The target is small ribosomal subunit protein uS17 from Bacteria candidate phyla.

Target sequence: MRRLNGIIVSDKMNKTAVVEVAYLRLHSRYKKYYKVTKRFKAHNENNEYKVGDNVTIEETRPLSKEKRWKIIAKI

Starting nanobody, numbered sequentially along the chain: EVQLVESGGGLVQPGGSLRLSCAASGFTSFRDSSAWYRQAPGKGRELVAGIDWDGRINYADSVKGRFTISRDNAKNTLYLQMNSLRPEDTAVYYCAAPGWSRRIRRDSLHWGQGTLVTVSS

This is the structural model for those sequences.
């Protein structure tokens, strides 16, 4: 199971948080890394985690069309 | 926020070896992707080696076969094993990782303070 670290940027949905993750991608032409950010919907059981929390998310079987991640720890 | 601390630099003779370490603390995706860059006097900063978020490793052509990047995710530490060092490898070596994107511009990486490697007779 793949794990990513990010920050919660929205907690307005029931049992779902939006987590923003930053990572490096290699630019093939320039041979330089650049930063990419992506947002993931992650399961937030009992709405426990809130905007501003730094969390680890883990890839899961799809919980819905758009939710394939769950929050497993606050960092 | 990520804090990055490089170590392991020093003075070494041509043909020698050094192992650099970059200790990371914080809550970024350091475990997922990180890289080594270097900057020689009077030159720009250039990629040496990196590990992408899917585990793909990239090396600059000038270091292939001589340098090996690795990481220990349990220790949040990135390594660079440098063998067969040449005077042209003399530079300040920097660890790079993505920072928290809300507070950092789109193309901004978090950088350590650097560790000096000098390869000289």
């Amino acid at each position: 199971m793949r794990r990513l670290n990010g920050i919660i940027v929205s907690d307005k949905m029931n049992k779902t948080a939006v987590v923003e993750v930053a990572y490096l991608r290699l630019h093939s032409r320039y041979k330089k890394y650049y930063k990419v950010t992506k947002r993931f919907k992650a399961h937030n059981e009992n709405n426990e985690y809130k905007v501003g929390d730094n969390v680890t998310i883990e890839e899961t079987r799809p919980l819905s069309k758009e939710k394939r991640w769950k929050i497993i720890a606050k960092i | 926020e990520v804090q990055l601390v490089e170590s392991g630099g020093g003075l070494v003779q041509p043909g020698g070896s050094l192992r650099l370490s970059c200790a990371a603390s914080g809550f970024t995706s350091f475990r997922d992707s990180s890289a080594w860059y270097r900057q020689a006097p009077g030159k720009g900063r250039e990629l040496v080696a990196g590990i992408d978020w899917d585990g793909r490793i990239n090396y600059a052509d000038s270091v292939k076969g001589r340098f090996t990047i690795s990481r220990d995710n349990a220790k949040n530490t990135l390594y660079l094993q440098m063998n067969s060092l040449r005077p042209e490898d003399t530079a300040v070596y920097y660890c790079a990782a993505p920072g928290w994107s809300r507070r950092i511009r789109r193309d901004s990486l978090h950088w350590g303070q650097g560790t000096l490697v000098t390869v000289s007779s």

All structures and changes in binding described here come from computation, not from experiment.

What happens when the nanobody's CDR3 receives W100Y and D107N? Predicted affinity is about the same, so the starting design remains the baseline. Trp100 rests against target Ile7 and Glu20, whereas Tyr100 only brushes target Ala22, and Asn107 just reaches target Lys35. A new hydrogen bond from the backbone of binder Trp53 to target Arg2 may offset the lost packing.

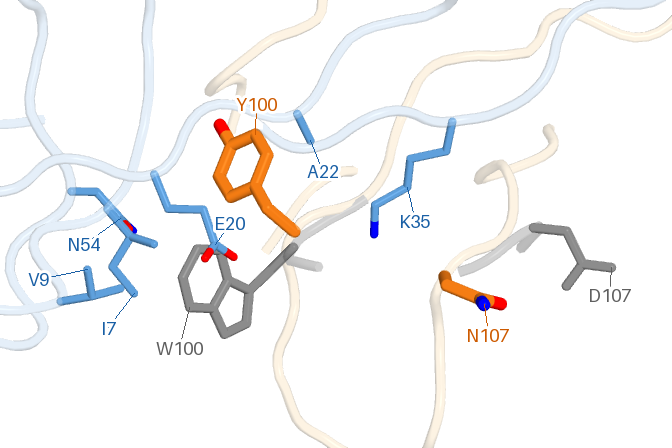
W100Y and D107N near target Ile7, Glu20, Ala22 and Lys35, with old side chains gray, new ones orange and target residues blue. These views use one predicted model apiece and draw its polar contacts as dashes; only those that persist from model to model count as bonds in the text.

Do S34T and A96V make a difference? The calculation is indifferent, and neither is kept. Both positions graze target Leu24 before and after, so slightly larger side chains seem to fit. Target Tyr33 trades a hydrogen bond with the backbone of binder Gly50 for one with binder Asp52.

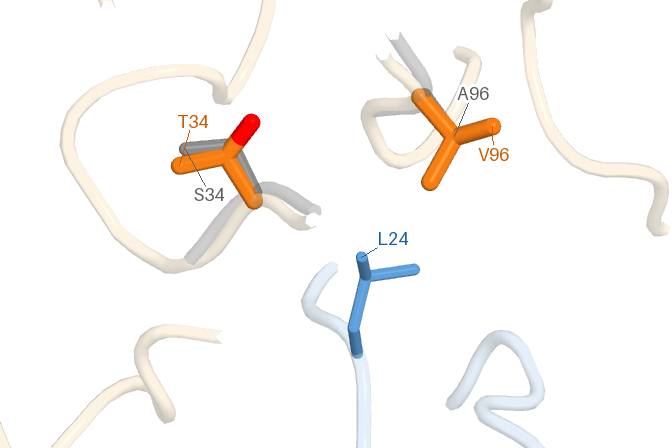
S34T and A96V beside target Leu24.

How does the pair S33G and W53Y fare? Predicted binding holds level, and the baseline stays. Gly33 gives up serine's packing and hydrogen bond at target Leu24. Tyr53 leaves target Arg2, stays against Tyr23 and hydrogen-bonds to Arg25. The backbones of binder Asp32 and Tyr53 now bond to that of target Leu24, which may compensate.

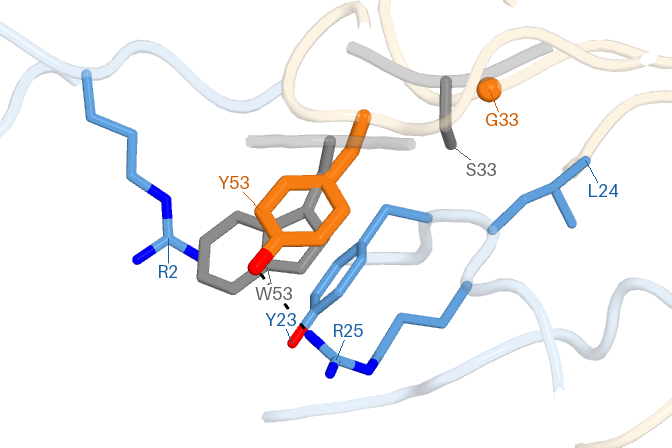
W53Y and S33G with target Arg2, Tyr23, Leu24 and Arg25.

What comes of P98M, W100M, S101D and I104Y, all in CDR3? This step is strongly disfavored by the calculation and is dropped. In the baseline, binder Pro98 nestles against target Ala22, Tyr23, Leu24 and Lys35, while binder Trp100 covers target Ile7. Losing a rigid ring and a broad aromatic face may undo that fit, but the variant cannot be placed reliably enough to tell.

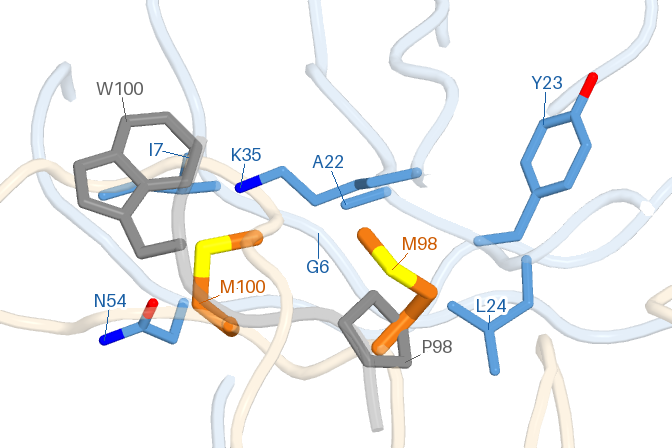
P98M and W100M laid onto the earlier pose, near target Ile7, Ala22, Tyr23 and Leu24.

How do D52L and R106Y affect the complex? Predicted affinity is far lower, and both are discarded. Binder Asp52 lies at the edge of target Leu24 and Tyr33, and binder Arg106 has no stable partner. These sparse contacts do not explain the loss, and the variant's position is uncertain.

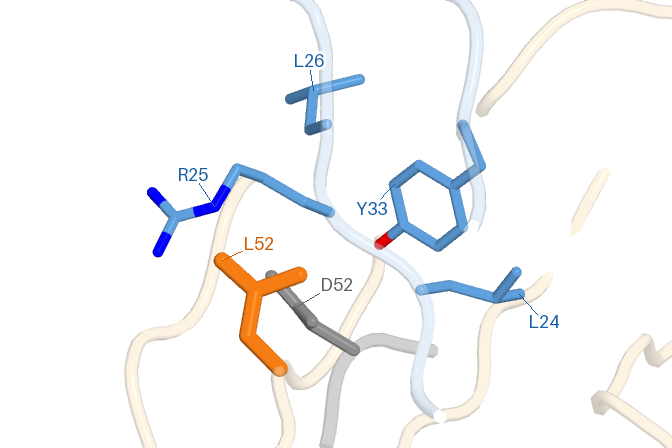
D52L near target Leu24, Arg25, Leu26 and Tyr33.

What if R31V, N58L, P98M and L109E come together? They are predicted to impair binding and are not kept. Leu58 cannot reproduce asparagine's hydrogen bond to target Tyr33, Glu109 puts a charge where leucine met target Leu24, and binder Pro98 is replaced again. Any of these could matter, as no dependable binding arrangement emerges.

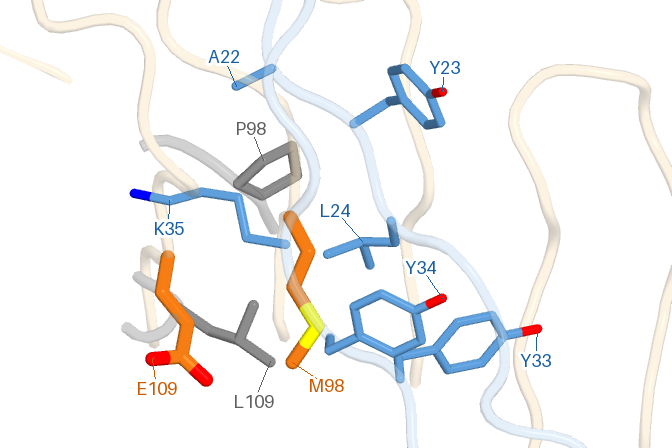
P98M and L109E laid onto the earlier pose, near target Tyr23, Leu24, Tyr33 and Lys35.

Where do F27S, P98Y, W100E and S101N lead? The modelled interface deteriorates sharply, leaving the baseline in place. Binder Phe27 normally leans on target Asn54 and Ile75. Removing it along with Pro98 and Trp100 probably strips away much of the binder's nonpolar contact, although the new contacts are unresolved.

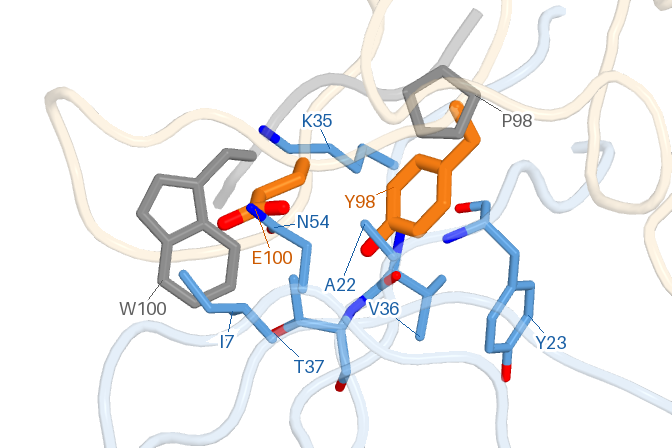
P98Y and W100E laid onto the earlier pose, near target Ile7, Ala22, Tyr23 and Lys35.

What is the effect of A35L, A97Y, S108D and L109V? The calculation heavily disfavors them, and they are set aside. Binder Ala35 sits against target Tyr33, and binder Ala97 lies close to target Leu24. Larger residues may crowd these spots, an inference with no trustworthy variant structure to confirm it.

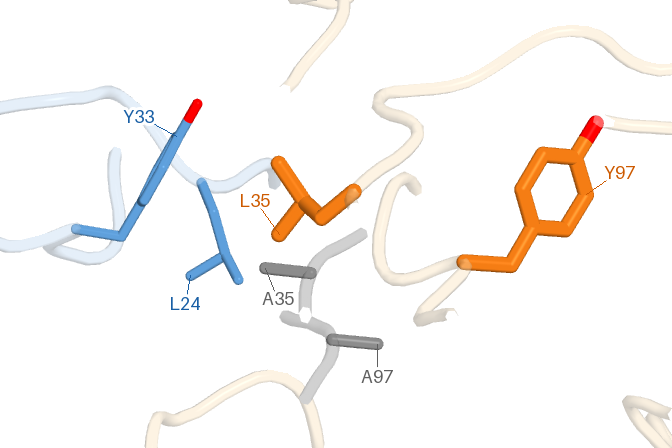
A35L and A97Y beside target Leu24 and Tyr33.

How does the design respond to S33T and S101D? Predicted affinity is lower, so the pair is dropped. Binder Ser33 fits against target Leu24 and bonds to its backbone, leaving perhaps too little room for threonine's methyl group. Binder Ser101 has no lasting contact, but with the variant's placement unclear, its new charge cannot be ruled out.

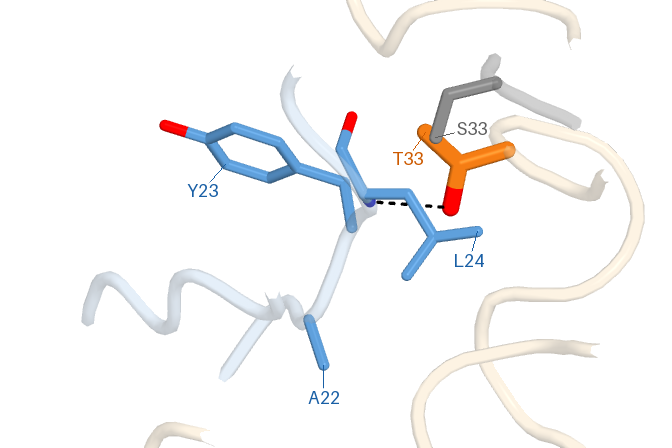
S33T near target Ala22, Tyr23 and Leu24.

What do I51M and R106K change? The modelled interface is about as good as before, and the baseline stands. Met51 skims target Tyr33 as isoleucine did, and Lys106 lightly meets target Lys35. Binder Thr28 takes over from Phe27 against target Asn54, apparently an even exchange.

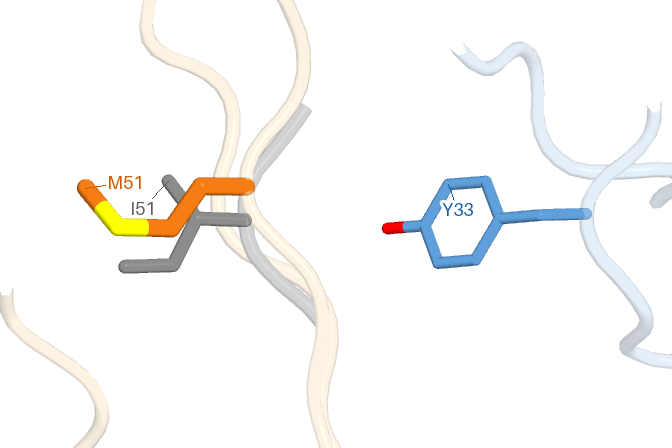
I51M beside target Tyr33.

And G50V with A96Y? These mutations are predicted to impair binding severely and are rejected. The backbone of binder Gly50 bonds to target Tyr33, a close approach that a side chain could obstruct. Binder position 96 accepted valine, but tyrosine may be too large. Both ideas are tentative because the variant finds no convincing orientation.

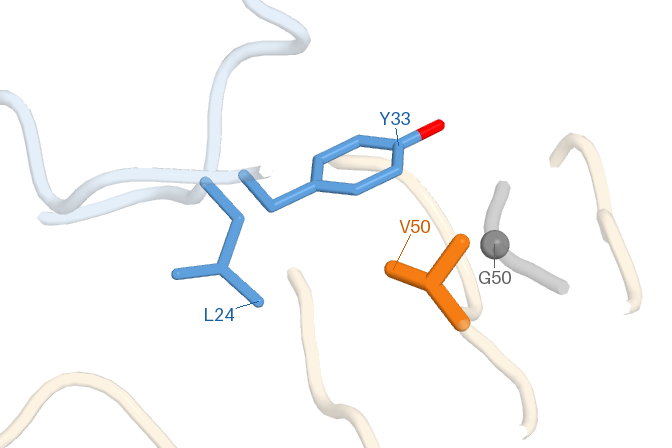
G50V near target Leu24 and Tyr33.

What follows from A96L, A97S, S101Y and L109K? The modelled interface deteriorates, and none is retained. Binder Ala96, Ala97 and Leu109 all border target Leu24, so added bulk, polarity or charge may suit that hydrophobic patch poorly. The new contacts cannot be assigned.

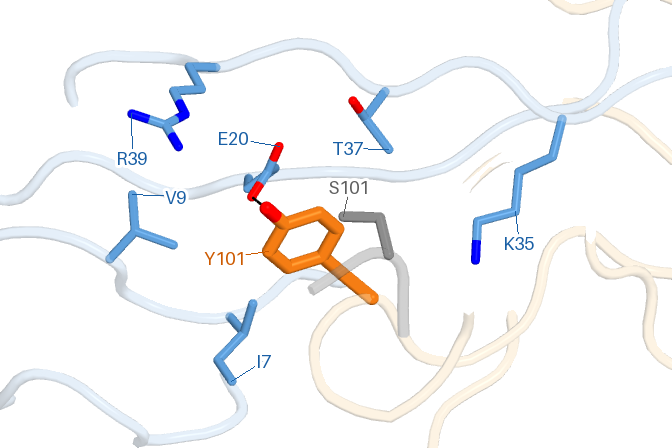
S101Y near target Ile7, Glu20, Lys35 and Thr37.

How do S29F, D32S, I104L and S108R turn out? They are disfavored by the calculation and left behind. Phe29 lacks the hydroxyl with which serine bonds to the backbone of target Ala22, and Ser32 offers target Leu4 less surface than aspartate did. These are plausible costs, though the variant's geometry is unsettled.

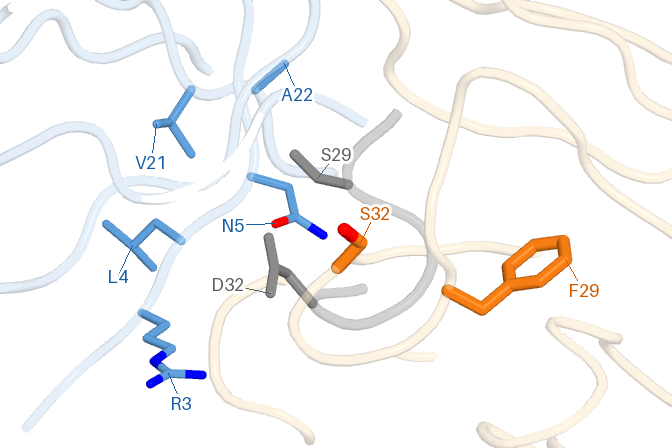
D32S and S29F near target Leu4, Asn5 and Ala22.

What about R31I, D32N, S33G and D54E? Predicted affinity is much higher, and this design becomes the baseline. Where binder Arg31 only grazed target Asn5, Ile31 lies along target Arg3, Leu4 and Asn5. Asn32 keeps the contact with target Leu4, adds Tyr23, hydrogen-bonds to the backbone of Asn5 and Ala22, and pairs its own backbone with that of Leu24. Unlike aspartate, its amide can donate as well as accept hydrogen bonds, which probably suits these target strands.

Glu54 forms a salt bridge with target Arg2 that the shorter aspartate did not, and binder Trp53 gains a backbone bond to target Leu24. The hydrogen bonds from binder Ser33 and Asn58 are lost. S33G was part of a neutral step earlier, and no mutation here can be credited alone.

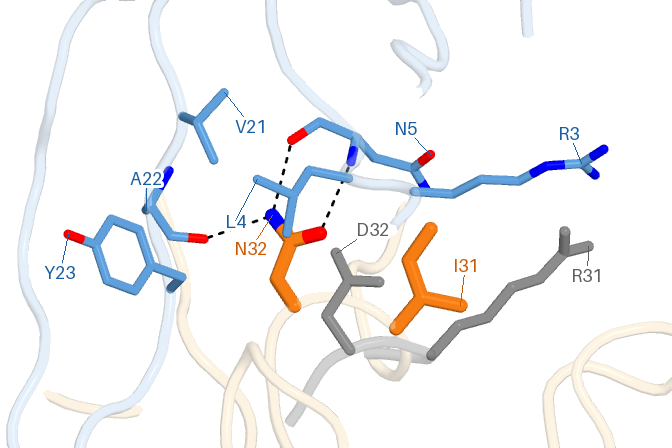
D32N and R31I with target Arg3, Leu4, Asn5, Ala22 and Tyr23.

On this baseline, what do F27T, D52F, R106D and L109D do? They are predicted to impair binding and are not adopted. Phe52 spreads over target Leu24, Arg25, Leu26 and Tyr33, but Thr27 loses target Asn5, Asn54 and Ile75, with binder Trp100 picking up the latter two. Asp106 loses a backbone hydrogen bond to target Lys35, and Asp109 falls out of contact. The binder's Glu54 salt bridge and Trp53 backbone bond also vanish, so the losses seem to outweigh the added packing.

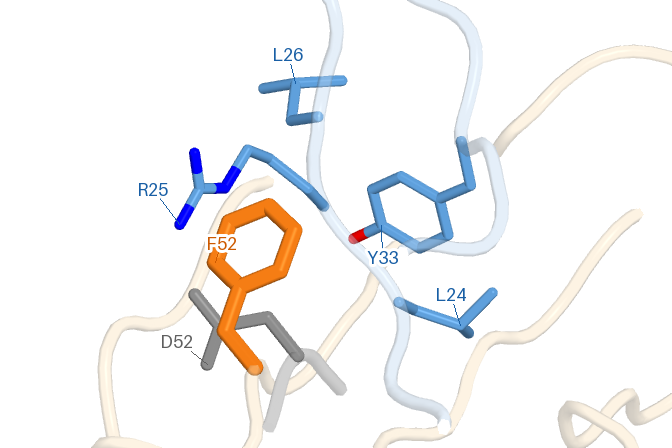
D52F with target Leu24, Arg25, Leu26 and Tyr33.

What results from D107N and S108I? The modelled interface improves, and both mutations are kept. Binder Asp107 merely brushed target Lys35, whereas Asn107 hydrogen-bonds to target Glu20 and rests on Ala22. A neutral amide plausibly approaches glutamate more easily than an acid does. Ile108, like serine, hardly meets target Lys35, and binder Pro98 stops packing there. The contacts point to Asn107, but it brought no gain alongside W100Y in the first step, so its value may depend on context.

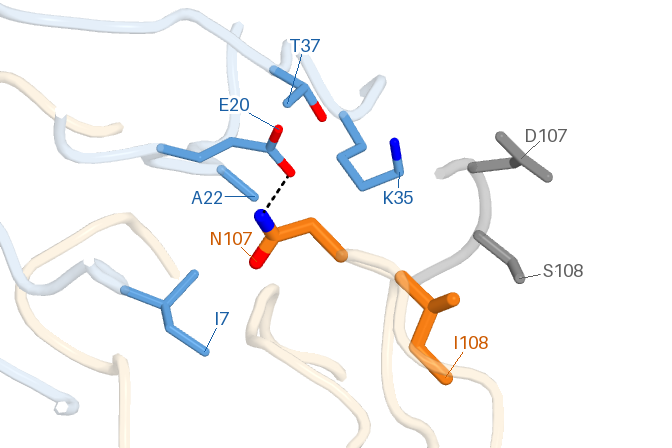
D107N and S108I near target Glu20, Ala22 and Lys35, with the old binder laid onto the new pose.

The best design overall carries R31I, D32N, S33G, D54E, D107N and S108I. Its predicted binding is far better than that of the start, with moderate confidence in the modelled interface.

Final nanobody: EVQLVESGGGLVQPGGSLRLSCAASGFTSFINGSAWYRQAPGKGRELVAGIDWEGRINYADSVKGRFTISRDNAKNTLYLQMNSLRPEDTAVYYCAAPGWSRRIRRNILHWGQGTLVTVSS

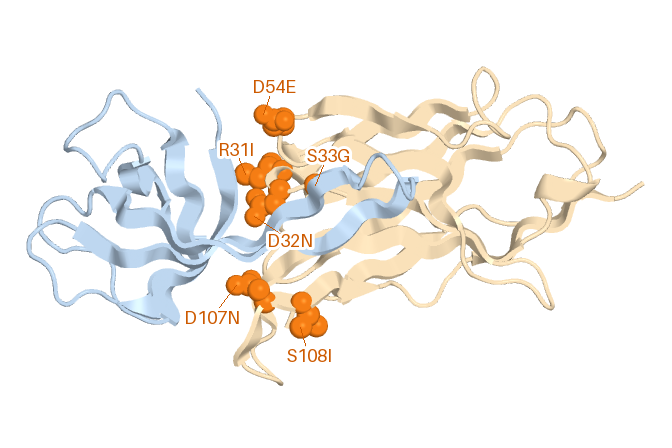
The whole final complex, with the target pale blue, the binder pale orange and side chains that differ from the start as orange spheres.

Against this target, the predictions favor a binder that combines hydrogen bonds to the strand backbones with close packing. In CDR1, that means a hydrophobic residue at 31 along target Arg3 to Asn5, an amide at 32, a very small residue at 33 and probably an aromatic at 27 against target Ile75. In CDR2, they favor an aromatic at 53 on target Tyr23 and an acid at 54 long enough to reach target Arg2. In CDR3, they favor Pro98 against target Ala22 to Leu24, an aromatic at 100 (tryptophan reaches target Ile7) and a neutral hydrogen-bond donor at 107 facing target Glu20.

The calculations disfavor combinations that put bulk at binder positions 35, 50 or 97 near target Leu24 and Tyr33, make position 52 hydrophobic, replace Pro98 or place a charge at 109. Because these mutations always came with others, each warning is an inference from a group.